# Recognition of a Flavobacteriaceae peptidase M23 domain-containing protein by a minibinder

A phenylalanine on a strand of the target offers a partner two kinds of contact: a backbone hydrogen bond and nonpolar packing. The target is a peptidase M23 domain-containing protein from Flavobacteriaceae, possibly a single domain of it, and its partner here is a 79-residue minibinder.

Target sequence: MLYTIKISGGMIKDLEKTSHKSLIVKKVFILLFSVLTGCDSDEVDITPPVLSISPVAMDHVDSFIPFGAELSPIQKNPAIEYFTDQADVSVRSVSEGVVVDIRGNPNIDDYEIWGRPSDLSKWLIIYDHILNIEVSIGDQIAINQTIGTVGLNNRTELQINDNQNLAYCPLQFGTDSFTQQHLNFSENWCLEETVIP

Starting binder sequence: MREIEFDAVIDEETQSLKMMVSFETKDGEEKEFEVFSKGNNLMVYDAKNKKLLAVIPYDPDDYEDAFEKIASFIERVFM

A model of the two together, with the target as the first chain:
Amino acid sequence: MLYTIKISGGMIKDLEKTSHKSLIVKKVFILLFSVLTGCDSDEVDITPPVLSISPVAMDHVDSFIPFGAELSPIQKNPAIEYFTDQADVSVRSVSEGVVVDIRGNPNIDDYEIWGRPSDLSKWLIIYDHILNIEVSIGDQIAINQTIGTVGLNNRTELQINDNQNLAYCPLQFGTDSFTQQHLNFSENWCLEETVIP
Amino acid sequence: MREIEFDAVIDEETQSLKMMVSFETKDGEEKEFEVFSKGNNLMVYDAKNKKLLAVIPYDPDDYEDAFEKIASFIERVFM
């Protein structure tokens, strides 16, 4: 038996524009790795990150946007984006590492937390859309350590970059536990292997 | 005027749900999604480019839950 159902619905969304800084962005990050001195074979740690746990408890996730999803005709998602069923859901570190930066977002009143597996790692682990930050730059962070809560609109993003500004689907670095947490929820977390952010 | 229109077909024999979902964004852009059930998930496709945009878990025994969750997602992301 086939049905057709037509429903009209909606809510007024009241999003006030934040008048904070309009944009001074990013030259600093790129220059971090332009240092080209002498004998540097041991200065960059190329060991891939190891992701052991989802950044939010999966039982609080009510939807996600996969890595590589087409956000616009010219932009693919460089992250996995998790949406939660409520505000103030804890965001936790997915891996061991160190906090290397904390940045305000230019167009929305939440934050990014940037980590590395180690100080000399080529890899970045970026948590975007975070509120109530519980860490500081320079902190060592442990797996499952709370770093804040989900950002505005009850969401947070997990992004894994190398030192050439290439983003990778996070499941490529997952332990069996990380992978199982995601696959028990759904398939289709990775629509691409890599994206240029 | 922020309305979300659903045009859904439910096949109870296969327990499948297919929707066309239309709405206007905050900026006045018309958007349309094709949504298909797959197990306990709604697979949300952009109707124009046919690419997967989002995945929304739902209760397959409660089709009203599907409409409510898609509406909530759209309101958070686009409206």

That phenylalanine, target F64, pairs with V55 in the binder's fifth strand. The binder's first helix lays F73, R76 and V77 against target F83, and R76 also forms a salt bridge with target D62. All structures and outcomes here are computed, so experiments might tell a different story. Each design is compared with the incumbent, the best design so far.

1. F67L, in the binder's first helix, is predicted to boost binding. The phenylalanine rests against target I5 and I7, whereas the leucine makes no lasting contact and the binder repositions. The contacts do not explain the gain, although the ring's contact with the target's N-terminal stretch may favor a poorer arrangement. This design becomes the incumbent.

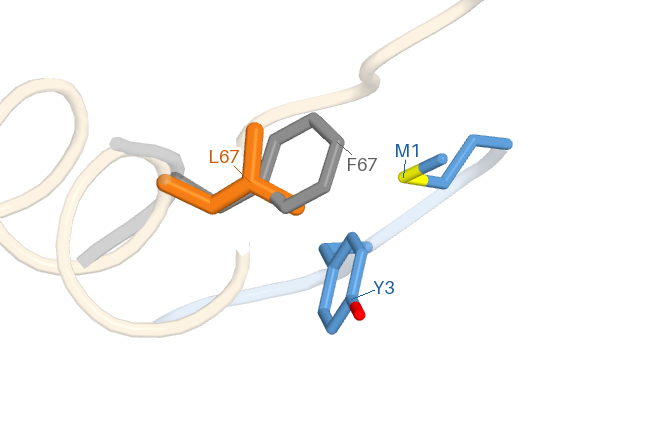
F67L near target M1 and Y3, with the old binder laid onto the new pose, the old side chain gray, the new one orange and target residues blue. Throughout, dashed lines are the polar contacts of just the one model drawn; the text goes by what most predictions agree on, which may be fewer bonds.

2. With A54N, in the fifth strand, predicted affinity is lower. The alanine only grazes target F64, I65 and P66, while the asparagine hydrogen-bonds to target S63 and meets F83. The binder shifts and gains some packing, but its K38 and K51 lose their salt bridges to target E187 and E70, and its L52 leaves target N188. Accommodating the larger side chain seems to cost more than it returns, and alanine stays.

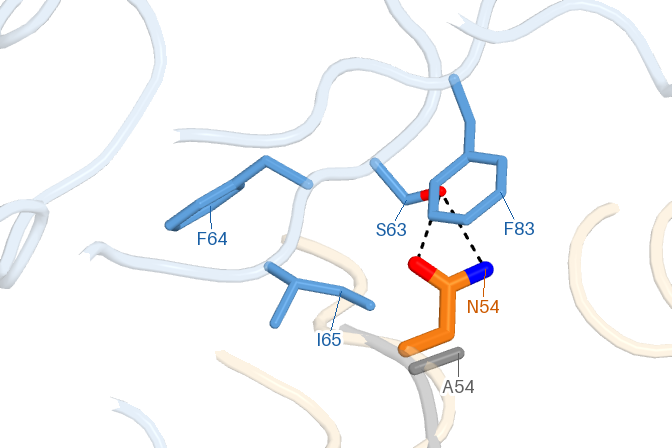
A54N beside target S63, F64, I65 and F83, with the old binder laid onto the new pose.

3. The design carrying F6I, in the first strand, is predicted to bind worse. The phenylalanine has no persistent partner, but in a shifted pose the isoleucine makes backbone hydrogen bonds with target T4 and K6. Binder M1, E5 and A71 also engage the target's N-terminal stretch. These added contacts do not explain the decline, but they suggest that this stretch is a poor anchor. The mutation is dropped.

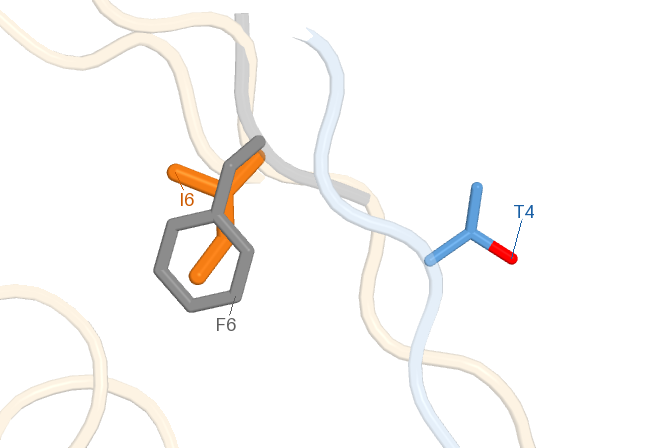
F6I beside target T4, with the old binder laid onto the new pose.

4. R76F, in the first helix, is predicted to diminish binding sharply. The arginine pairs with target D62, lies against F83 and N153, and hydrogen-bonds to the backbone of T84 and N153. With phenylalanine, the binder cannot be placed reliably, probably in part because the ring supplies neither charge nor hydrogen-bond donors. The incumbent stands.

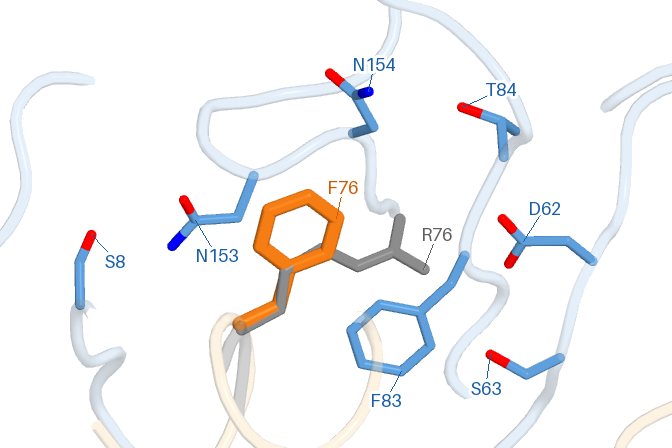
R76F laid onto the earlier design's pose, near target D62, F83, T84 and N153.

5. Predicted affinity is far higher with L53F, in the fifth strand. The leucine merely brushes target I65 and the loop residues P66, A69, E70 and L71. The phenylalanine settles against target I65 and L71 as the pose adjusts, its broad ring apparently covering a hydrophobic patch that leucine scarcely reaches. The new incumbent carries L53F+F67L.

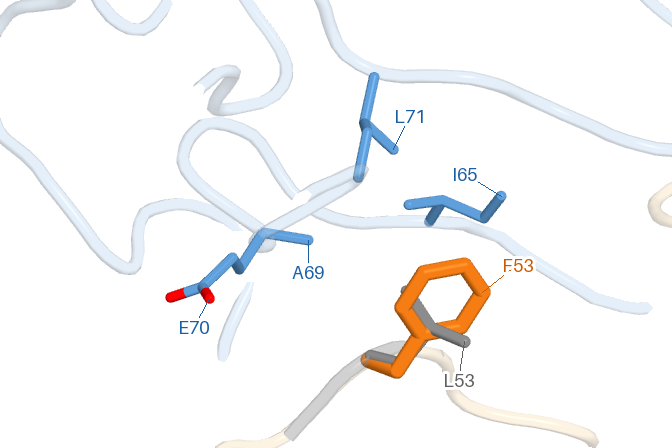
L53F among target I65, A69, E70 and L71.

6. A54M gives a design predicted to bind far worse. The alanine's light contact with target F64, I65 and P66 gives way to a complex with no dependable geometry. Next to the backbone pairing of binder V55, there is probably too little room for a long side chain, even a flexible one. Alanine is retained.

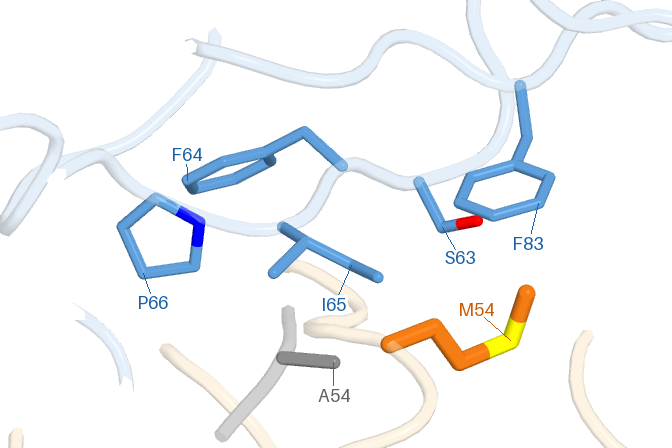
A54M with target S63, F64, I65, P66 and F83.

7. With A54V, predicted affinity is much lower. The valine presses against target F64 and I65, which alanine only skims, and the binder moves. Closer contact need not be favorable: a branch so near the backbone may push the paired strands out of their preferred alignment. The incumbent is unchanged.

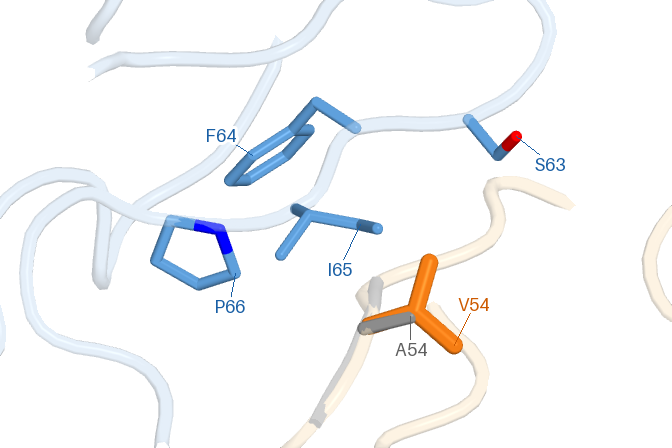
A54V beside target S63, F64, I65 and P66, with the old binder laid onto the new pose.

8. R76K leaves predicted affinity about the same. Lysine preserves the salt bridge to target D62, the contact with F83 and the hydrogen bond to the T84 backbone. In a shifted pose it loses target N153, while binder F73 picks up target S63. Another long, positive side chain seems able to do the same job, but the incumbent keeps arginine.

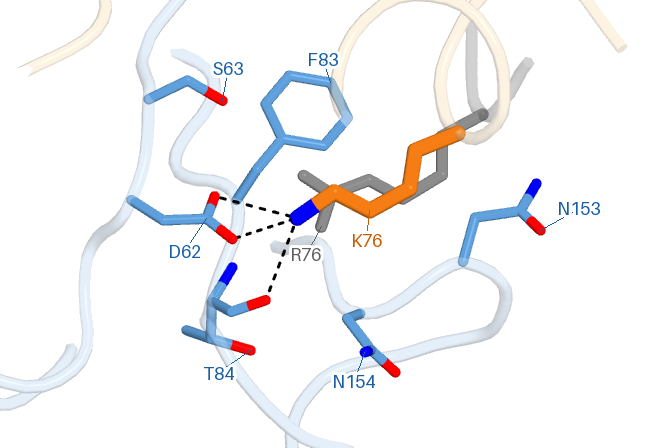
R76K with target D62, S63, F83, T84 and N153.

9. The design with N41L, in the fourth strand, is predicted to bind better. In the incumbent, the asparagine makes only glancing contact with target F185 and S186. The leucine rests against S186, and binder F73 gains contact with target S63. Exchanging an underused amide for nonpolar packing plausibly accounts for the gain. The incumbent is now N41L+L53F+F67L.

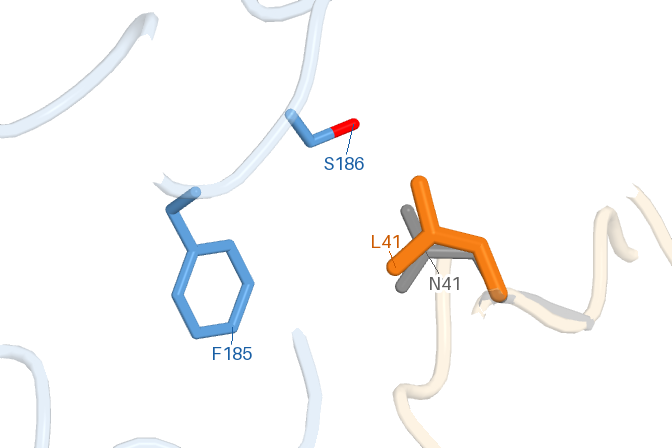
N41L beside target F185 and S186.

10. On this new background, R76K makes no appreciable difference to predicted binding. Like arginine, lysine engages target D62, F83, N153 and the T84 backbone. An added backbone hydrogen bond with target N153 brings no evident benefit, and arginine remains.

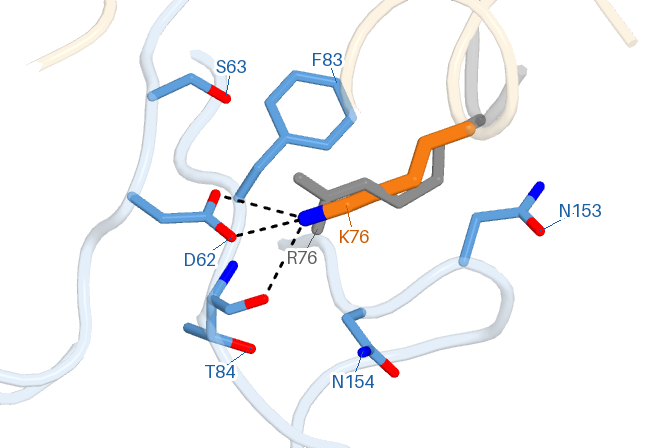
R76K among target D62, F83, T84, N153 and N154.

11. Predicted affinity holds steady with N49T, in a binder loop. Both asparagine and threonine sit at the fringe of target E70, so little is at stake in the exchange. The pose shifts and binder K51 leans on E70, without net advantage. The mutation is not carried forward.

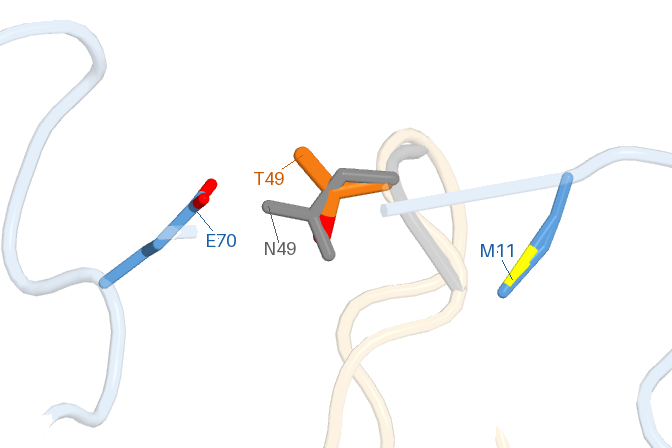
N49T near target M11 and E70, with the old binder laid onto the new pose.

12. The L41M design is predicted to bind about as well as the incumbent. Leucine lies against target S186, whereas methionine meets the neighboring F185. This part of the site appears to accept either nonpolar shape, and leucine is kept.

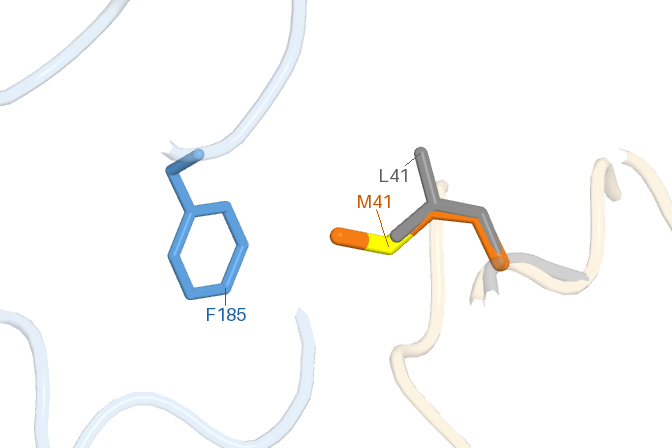
L41M beside target F185, with the old binder laid onto the new pose.

13. N49Y has little effect on predicted affinity. The tyrosine lies against target E70, which asparagine hardly reaches. As the binder shifts, its K51 contacts target E70 and L191 and hydrogen-bonds to the G68 backbone. These additions yield no net gain, perhaps because contacts between loops are paid for in lost mobility. Asparagine stays.

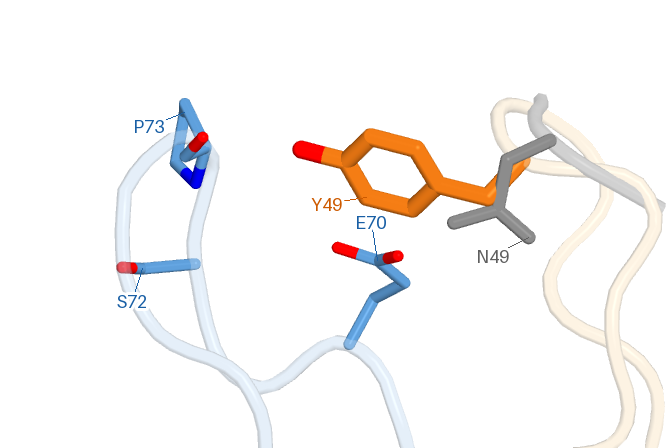
N49Y near target E70, S72 and P73, with the old binder laid onto the new pose.

14. The reversion F53L is predicted to diminish binding. The ring's packing against target I65 and L71 dwindles to faint contact, and binder F73 loses target S63. This supports the inference that the aromatic ring covers the patch better than leucine does. The incumbent keeps phenylalanine.

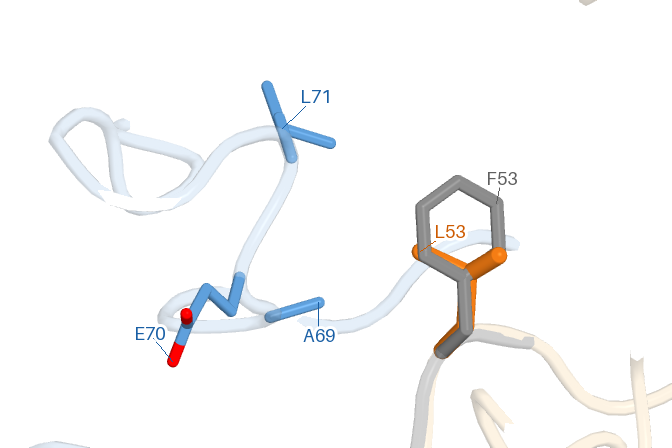
F53L beside target A69, E70 and L71, with the old binder laid onto the new pose.

15. A54I makes predicted affinity far lower. Alanine sits lightly against target F64, I65 and P66, but with isoleucine no trustworthy arrangement emerges. Polar, flexible and branched replacements all fare worse here, which points to size as their shared problem. The mutation is discarded.

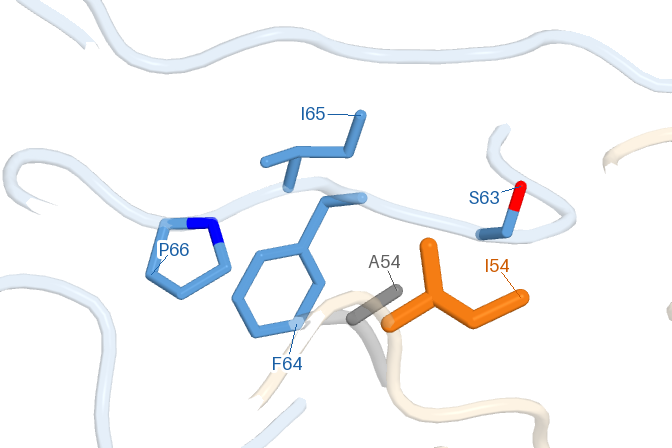
A54I laid onto the earlier design's pose, beside target S63, F64, I65 and P66.

16. With R76E, the design is predicted to bind worse. The salt bridge to target D62 and the hydrogen bond to the T84 backbone disappear, leaving only slight contact with target F83 and N153. A carboxylate cannot replace either polar interaction and may repel D62. The contacts do not explain why the penalty is milder than that of phenylalanine. Arginine stays.

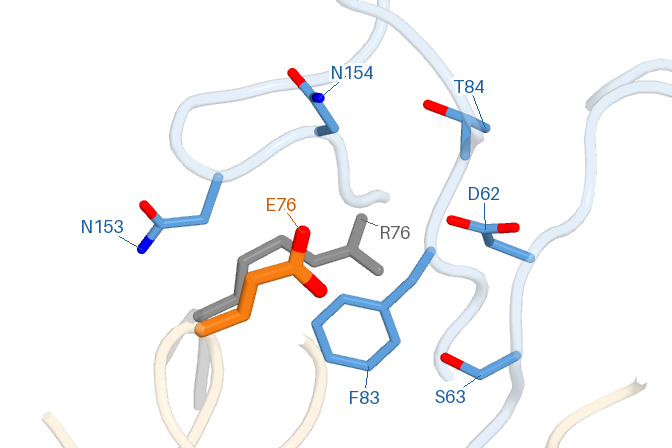
R76E with target D62, F83, T84 and N153.

The best design overall is design 9, N41L+L53F+F67L. It is predicted to bind far better than the starting binder, and its interface is modelled with confidence.

Final binder sequence: MREIEFDAVIDEETQSLKMMVSFETKDGEEKEFEVFSKGNLLMVYDAKNKKLFAVIPYDPDDYEDALEKIASFIERVFM

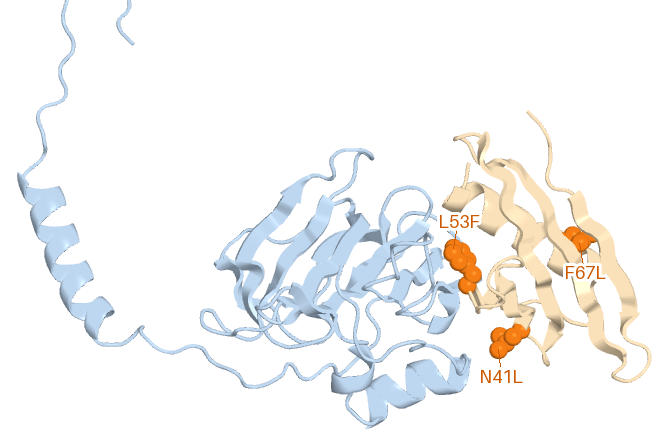
The whole final complex, with the target pale blue, the binder pale orange and the side chains that differ from the start as orange spheres.

The predictions favor a binder whose fifth strand pairs with target F64 through V55, with I56 against target S63 and P57 against target D62 and F185. On that strand, they favor an aromatic ring at position 53, to cover target I65 and L71, and a side chain as small as alanine at 54. In the helix, hydrophobic F73 and V77 cover target I65 and F83, while position 76 does best with arginine or lysine, which reach target D62 and the T84 backbone.

Around this core, binder K51 pairs with target E70, and L52 lies against target N188 and L191. Position 41 is best served by leucine or methionine, 67 does better as leucine than as phenylalanine, and 49 tolerates each residue tried. The predictions argue against enlarging position 54, removing the positive charge at 76 and pursuing contacts with the target's N-terminal stretch.